# Nanobody designs against a Brevundimonas DUF6894 protein

The target was a DUF6894 domain-containing protein from Brevundimonas.

Target sequence: MATYDFIVSGVDPEMALQSVASSDADAWREAVLFLSEILRERPVREGGAFLLEIIVRNEGREVCRVCASSG

Starting nanobody, numbered sequentially along the chain: DVQLVESGGGLVQAGGSLRVSCAASGRTIIRLNMGWFRQAPGKEREFVAAIDDSDGNTYYADSVKGRFTISRDSAKNTVYLQMNSLKPEDTAVYYCAAWSFRPGFVPVTPEGIDYWGQGTQVTVSS

This is the structural model for those sequences.
Amino acid sequence: MATYDFIVSGVDPEMALQSVASSDADAWREAVLFLSEILRERPVREGGAFLLEIIVRNEGREVCRVCASSG
Amino acid sequence: DVQLVESGGGLVQAGGSLRVSCAASGRTIIRLNMGWFRQAPGKEREFVAAIDDSDGNTYYADSVKGRFTISRDSAKNTVYLQMNSLKPEDTAVYYCAAWSFRPGFVPVTPEGIDYWGQGTQVTVSS
């Protein structure tokens, strides 16, 4: 079990969260699920190009990046 | 509507201990997660500690790990922060924070927080 940092960009202001996961793969899986939740809640706008990214880190080591974009 | 009331702040000598508490009232929200932020003069509000209601996991800022312990009494809708080995650098207003965000995730920046308390002053003297 380790604590992972999740840095969310593409939202204003940018935000950071933490979650405990048992492995890098579990942390990656949680990031994918969280990204999908943000996308479901995001308002659709005219000209809706976007880039949303979650960077996953464990004690400074980048584990993965997950992103979604339109445009 | 949710109200958060902090208590237990005060003046303490370096190396000492202090316990602050936060009681949540208003609507009873079983899934309301709680934690603590603090703000020193001239600095931004920073994360201190949190407890996730869904799994009981605890989270701490690096600067307080090993010295602070967060705990919760669900029957009283109250969260506690036990602060040991206090340093002058811990001097700040301590804010109770609550959120109903995604279970298993704890916001460590203020933008993810839904409710704030009024704050309680903790002053650590040398």
């Amino acid at each position: 079990m380790a604590t992972y940092d999740f840095i969310v960009s593409g939202v204003d202001p940018e935000m950071a969260l933490q979650s405990v996961a048992s492995s890098d793969a579990d942390a990656w899986r949680e990031a994918v699920l969280f990204l999908s939740e943000i996308l479901r809640e995001r308002p659709v706008r005219e000209g809706g190009a976007f880039l949303l990214e979650i960077i996953v880190r464990n004690e400074g080591r980048e584990v993965c990046r997950v992103c979604a974009s339109s445009g | 509507d949710v109200q958060l009331v902090e208590s237990g702040g005060g003046l303490v000598q370096a190396g000492g201990s202090l316990r602050v508490s936060c009681a949540a009232s208003g609507r009873t929200i079983i899934r309301l997660n709680m934690g603590w932020f603090r703000q020193a003069p001239g600095k931004e509000r920073e994360f201190v500690a949190a407890i996730d209601d869904s799994d009981g996991n605890t989270y701490y800022a690096d600067s307080v790990k090993g010295r602070f312990t967060i705990s919760r009494d669900s029957a009283k809708n109250t969260v506690y922060l036990q602060m040991n080995s206090l340093k002058p650098e811990d001097t700040a207003v301590y804010y109770c924070a609550a959120w109903s965000f995604r279970p298993g995730f704890v916001p460590v920046t203020p933008e993810g927080i839904d409710y704030w308390g009024q704050g309680t002053q903790v002053t650590v003297s040398s």

Nothing was tested experimentally; all structures and effects on binding are model predictions.

## CDR2 and CDR3 along the target's strands

The first design carried Y59N + F105E + V106H + E111K. The binder's Tyr59 had lain against target Thr3 and Gln18 to Val20, and its Phe105 against target Phe6, Leu17, Ser19, Glu30 and Phe34. Val106 had paired backbones with target Gln18, and Glu111 had touched target Pro13. Predicted affinity was far lower, with no reliable binding geometry. Placing a carboxylate among hydrophobic residues and beside target Glu30 was a plausible cause.

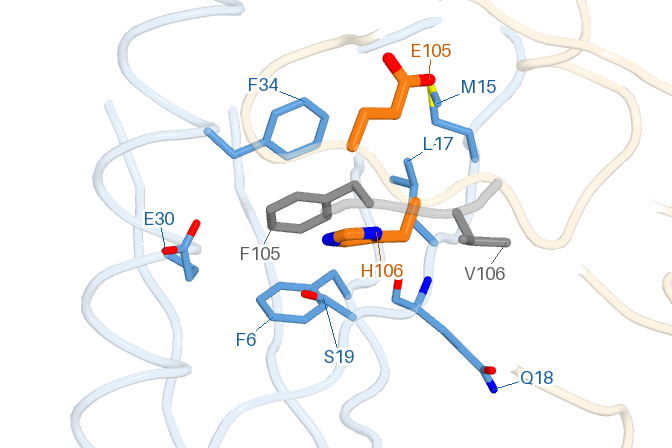
F105E and V106H overlaid on the earlier pose near target Leu17, Gln18 and Phe34, with old side chains gray, new ones orange and target residues blue. Each close-up shows one of several predicted models, with close polar atoms joined by dashes; the discussion ignores those that don't recur across predictions.

Y59V + R102K + G104S + V108L also replaced Tyr59. Arg102 had formed salt bridges with target Glu30 and Glu37, while Gly104 and Val108 had made backbone hydrogen bonds to target Ser19 and Ala16, respectively. The result was a large predicted loss, and the complex became uncertain. Lysine kept the charge but may have spanned two glutamates less well than arginine.

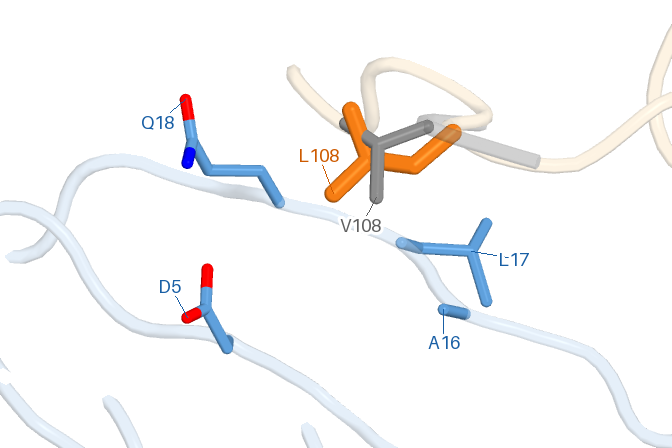
V108L beside target Ala16, Leu17 and Gln18.

Y59K + F101L + G104S + V106D revisited three of those sites and changed Phe101, which had rested on target Met15, Leu17 and Phe34. This too was expected to reduce affinity sharply. No dependable pose emerged, and all three designs so far had removed the Tyr59 ring, though never alone.

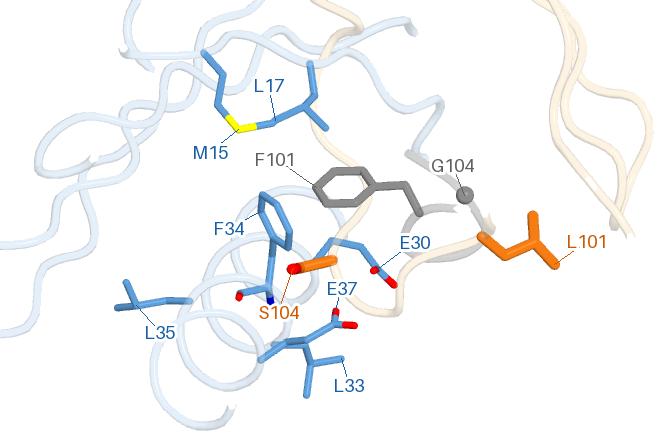
F101L and G104S overlaid on the earlier pose near target Met15, Leu17 and Phe34.

## The CDR3 stretch facing target Pro13 to Leu17

P107L + E111G replaced a proline contacting target Leu17 and the glutamate against target Pro13. Predicted affinity was much higher, and this design became the incumbent. Leu107 reached target Met15 as well as Leu17, Gly111 only grazed the target, and Val106 gained contact with target Gln18. Better hydrophobic coverage and removal of a charge from a nonpolar patch could both have helped.

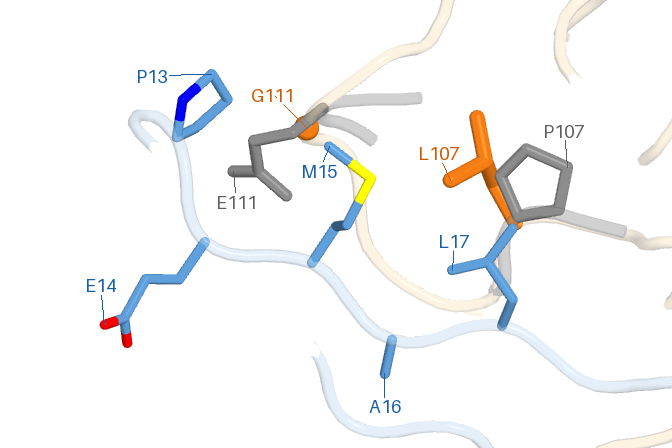
P107L and E111G near target Pro13, Met15 and Leu17.

Next came R31T + D55T + V108T + G112L. Arg31 and Asp55 had lacked stable target contacts, Val108 had covered target Ala16 to Gln18, and Gly112 had brushed target Pro13. A predicted gain made this the incumbent. Thr108 kept the backbone pairing and added a hydrogen bond to the backbone of target Ala16. Leu112 settled on target Pro13 and Met15, and Thr109 also reached that methionine, although Leu107 left it. The new bond and the extra hydrophobic coverage were both plausible contributors.

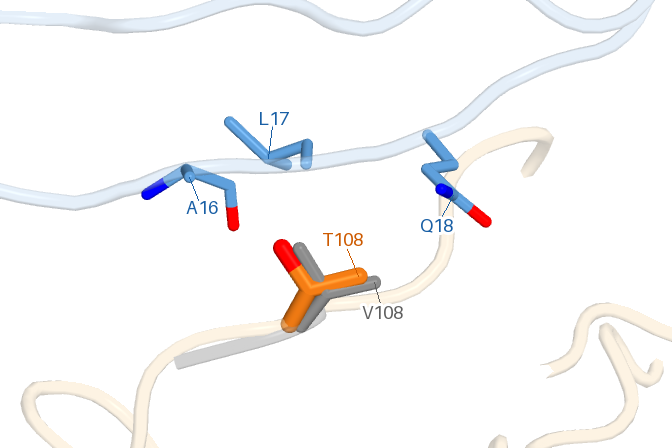
V108T alongside target Ala16, Leu17 and Gln18.

F101V + L107Y + T109S + G111S altered two residues contacting target Leu17, the threonine bonded to target Ala16, and the glycine near target Pro13. Predicted affinity fell steeply, leaving no trustworthy pose. Valine may have been too short to fill the place of Phe101.

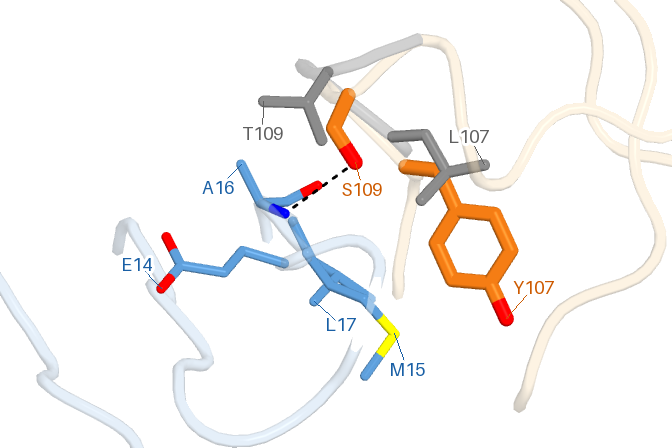
T109S and L107Y near target Met15, Ala16 and Leu17.

In F105I + L107P + L112Y, the outgoing residues had touched target Phe6, Leu17, Ser19 and Glu30 (Phe105), Leu17 (Leu107), and Pro13 and Met15 (Leu112). Predicted affinity was lower. Ile105 gained target Phe34 but missed Phe6 and Ser19, Pro107 made only glancing contact, and Tyr59 lost its hydrogen bond. Tyr112 bonded to the backbone of target Pro13, apparently too little to offset the thinner packing.

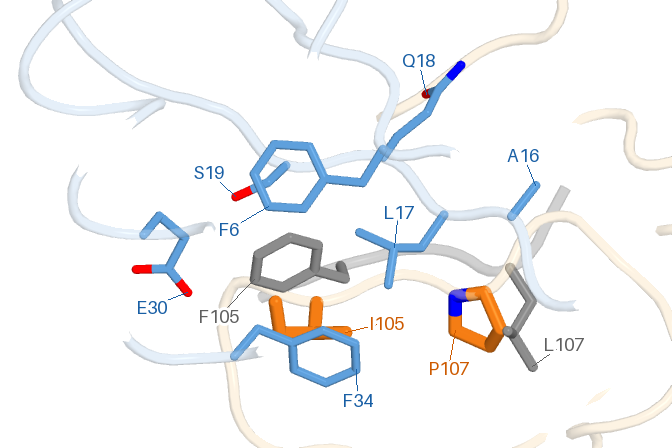
F105I and L107P near target Phe6, Leu17 and Phe34.

## Between the target's helix and strand

Y59S + R102I + F105R + L112W changed the tyrosine at target Val20, the salt-bridging arginine, the ring over target Leu17 and the leucine at target Pro13. A large predicted loss followed, without a convincing complex. An arginine moved to position 105 was probably no substitute, since that site was largely hydrophobic.

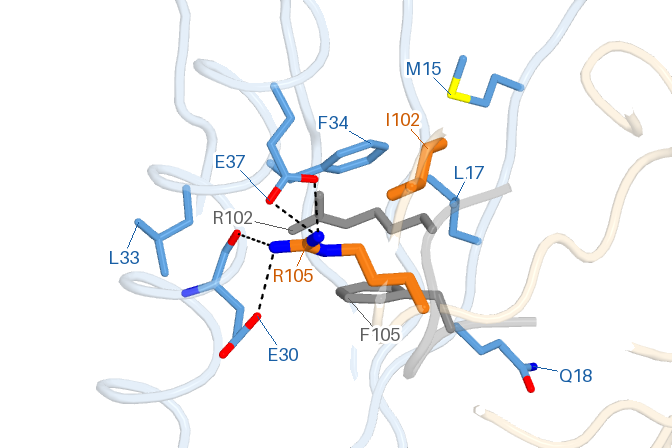
F105R and R102I near target Leu17, Glu30, Phe34 and Glu37.

G104Y + T108Y + G111R put large side chains where small residues had met target Ser19, Ala16 and Pro13, respectively. The design was expected to reduce affinity greatly, and its placement was unresolved. The added bulk may have kept the two backbones from pairing.

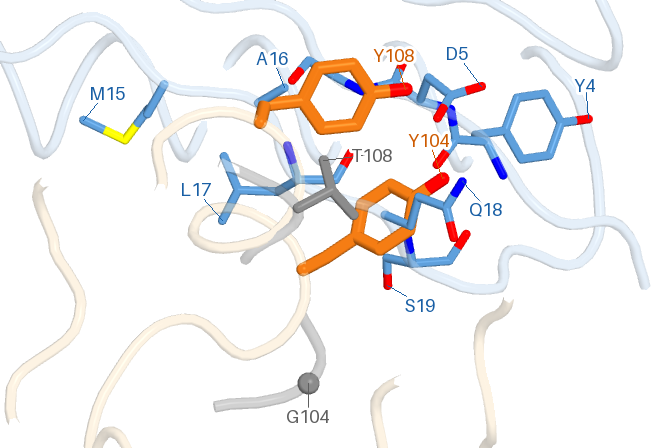
T108Y and G104Y overlaid on the earlier pose near target Ala16 to Ser19.

F101I + R102V + V106T + G111W replaced two residues contacting target Phe34, the valine paired with target Gln18, and the glycine by target Pro13. Predicted affinity again dropped far below the incumbent's. No pose was credible; valine could not have preserved either salt bridge.

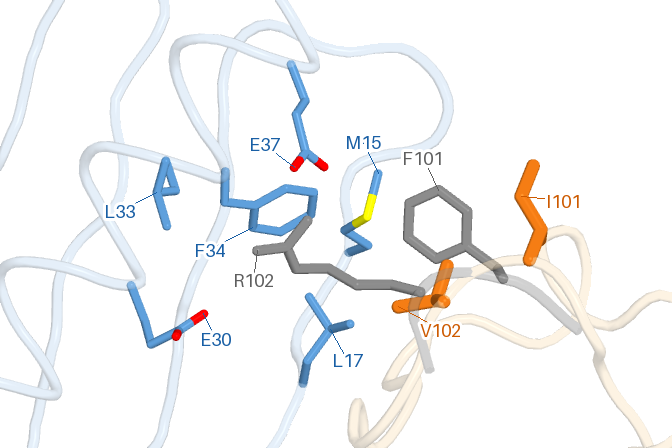
F101I and R102V overlaid on the earlier pose near target Glu30, Phe34 and Glu37.

All three residues replaced in F101I + F105L + L107N had pressed on target Leu17. The predicted loss was large, with no reliable docking. Two smaller aliphatic side chains and a polar one likely covered that hydrophobic surface poorly.

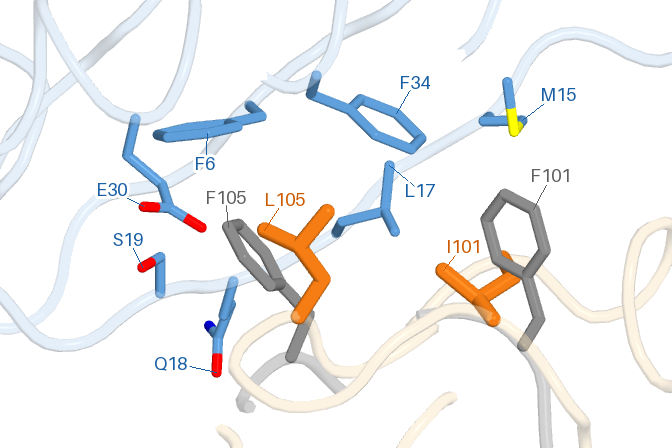
F105L and F101I around target Phe6, Leu17 and Phe34.

## CDR1 and CDR2 outside the contact surface

I30S + M34T + D53S changed three binder residues that had no persistent target contact. It was expected to enhance affinity and became the incumbent. The new residues also stayed off the target, and Asn57 loosened its contact with target Val20. The contacts did not explain the gain; an indirect effect on loop shape was possible.

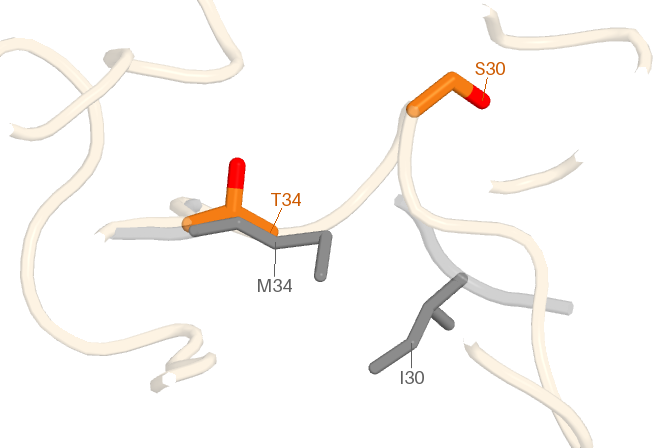
I30S and M34T, with the old binder overlaid on the new pose and no target residue near enough to draw.

## The CDR3 contact strip and adjoining CDR2

R102Q + V106A + T108Y replaced the arginine bridging target Glu30 and Glu37 and the residues paired with target Gln18 and Ala16. Predicted affinity was far lower, and the binding mode was uncertain. Glutamine lacked the charge, and tyrosine may have crowded the strand.

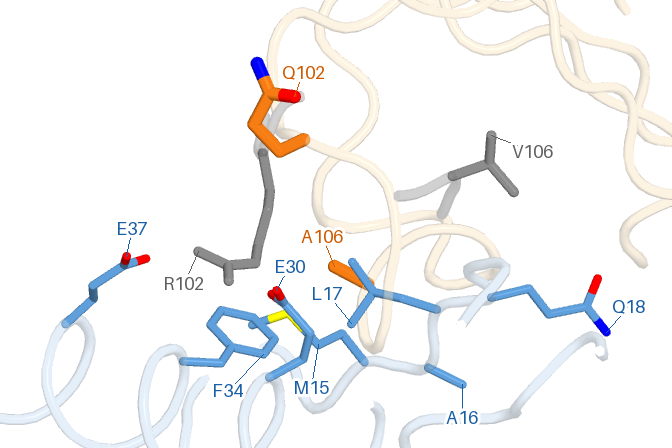
R102Q and V106A overlaid on the earlier pose near target Gln18, Glu30 and Glu37.

In P103A + L107P + T109S + L112N, Pro103 had made no lasting target contact, while Leu107, Thr109 and Leu112 had all touched target Met15 in this incumbent. The outcome was a large predicted loss, although a pose remained. Pro107, Ser109 and the unchanged Phe101 all lost target Met15, and Asn112 kept it but lost target Pro13. Ser109 retained its hydrogen bond, suggesting that reduced hydrophobic packing was the greater cost.

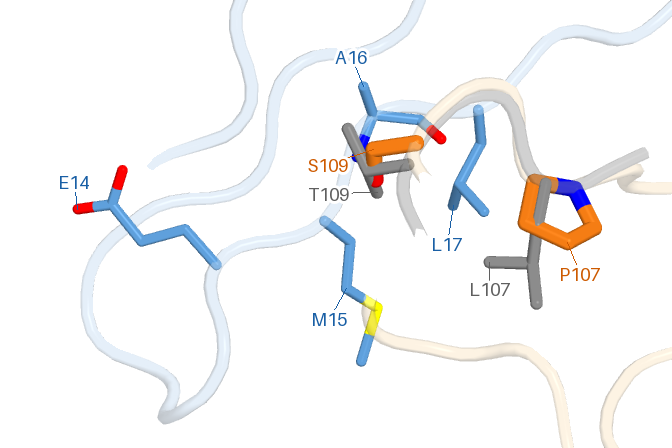
T109S and L107P near target Met15, Ala16 and Leu17.

N57W + R102Y + V106F + L107I changed an asparagine skimming target Val20, the salt-bridging arginine, the valine on target Gln18 and the leucine on target Met15 and Leu17. It was expected to reduce affinity markedly and gave no well-defined complex. As with every other design that replaced Arg102, disrupted salt bridges were a likely factor.

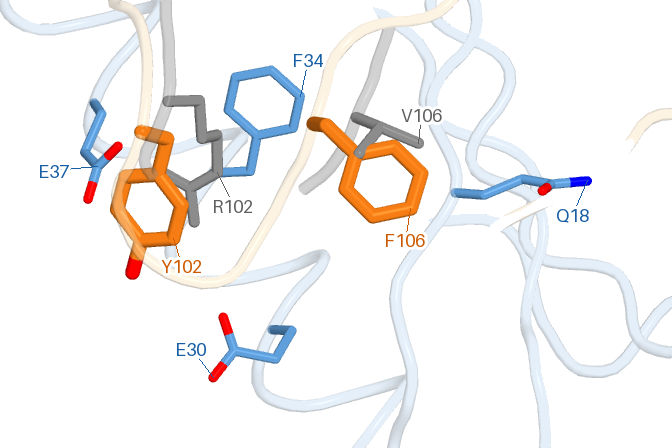
R102Y and V106F overlaid on the earlier pose near target Gln18, Glu30 and Glu37.

Y59F + T108I removed two hydroxyls, from residues hydrogen-bonded to the backbones of target Val20 and Ala16, respectively. Predicted affinity was essentially unchanged, and the incumbent stayed. Phe59 kept all the tyrosine's packing, while Ile108 kept the backbone pairing and covered target Ala16 to Gln18. Either the lost side-chain hydrogen bonds mattered little or the extra packing compensated.

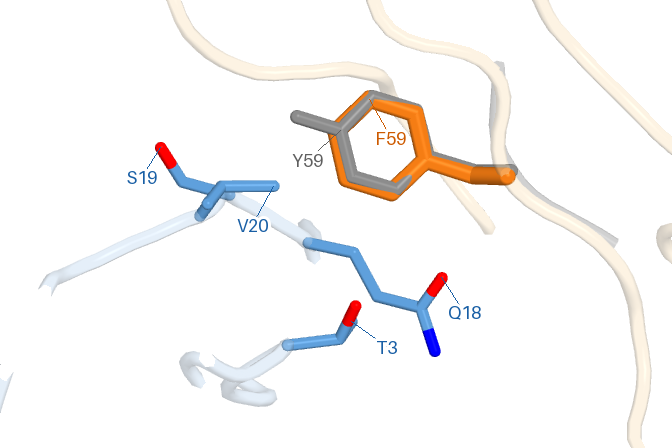
Y59F against target Thr3, Gln18, Ser19 and Val20.

N57Y + V106T + G111F + L112N altered residues next to target Val20 (Asn57), Gln18 (Val106), Pro13 (Gly111 and Leu112) and Met15 (Leu112). Predicted affinity was much lower, with no dependable pose. Bulk at position 111 and polarity at 112 may both have suited the patch badly.

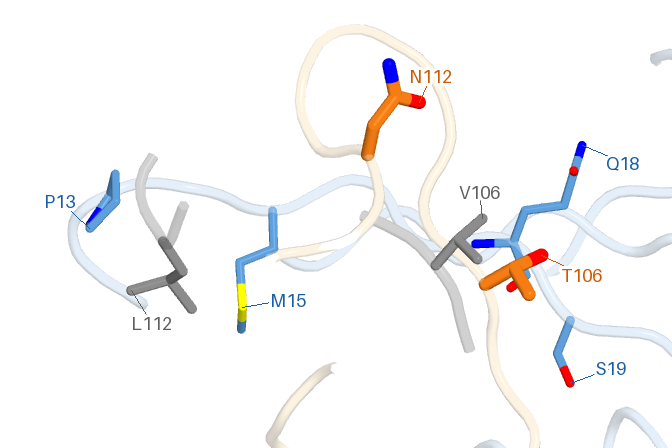
V106T and L112N near target Pro13, Met15 and Gln18.

## The interface as a whole

The best design combined P107L + E111G, R31T + D55T + V108T + G112L and I30S + M34T + D53S, and its predicted affinity was far above the starting nanobody's.

Final sequence: DVQLVESGGGLVQAGGSLRVSCAASGRTISTLNTGWFRQAPGKEREFVAAIDSSTGNTYYADSVKGRFTISRDSAKNTVYLQMNSLKPEDTAVYYCAAWSFRPGFVLTTPGLIDYWGQGTQVTVSS

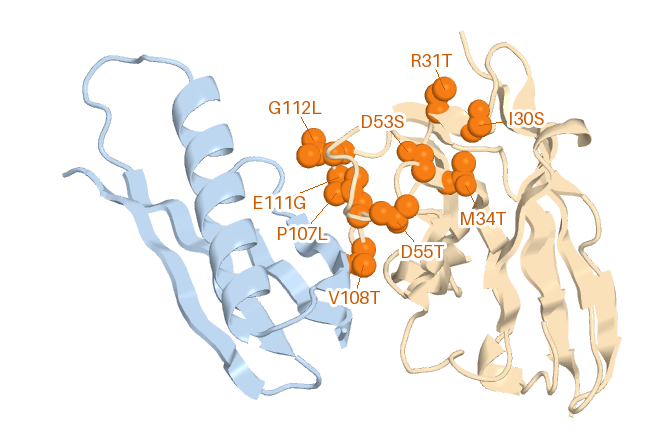
The final complex, with the target pale blue, the binder pale orange and side chains differing from the start as orange spheres.

Because replacements always came in groups, preferences at single positions remained inferences. The predictions favored a CDR3 that followed the target's Ala16 to Ser19 strand, making backbone hydrogen bonds through Gly104, Val106 and a β-branched residue at 108, supported by Thr109. They favored Phe101 and Phe105 over the hydrophobic surface around target Leu17, Arg102 between target Glu30 and Glu37, and an aromatic ring at binder position 59, where the hydroxyl appeared dispensable. Around target Pro13, Met15 and Leu17, they favored leucines at binder positions 107 and 112, with glycine at 111.

The patterns to avoid, each seen in designs with lower predicted affinity, were replacing Arg102 (even with lysine) or Val106, removing the rings at 59, 101 or 105, adding bulk at 104 or 111, placing tyrosine at 108, and giving up the hydrophobic cover over target Met15.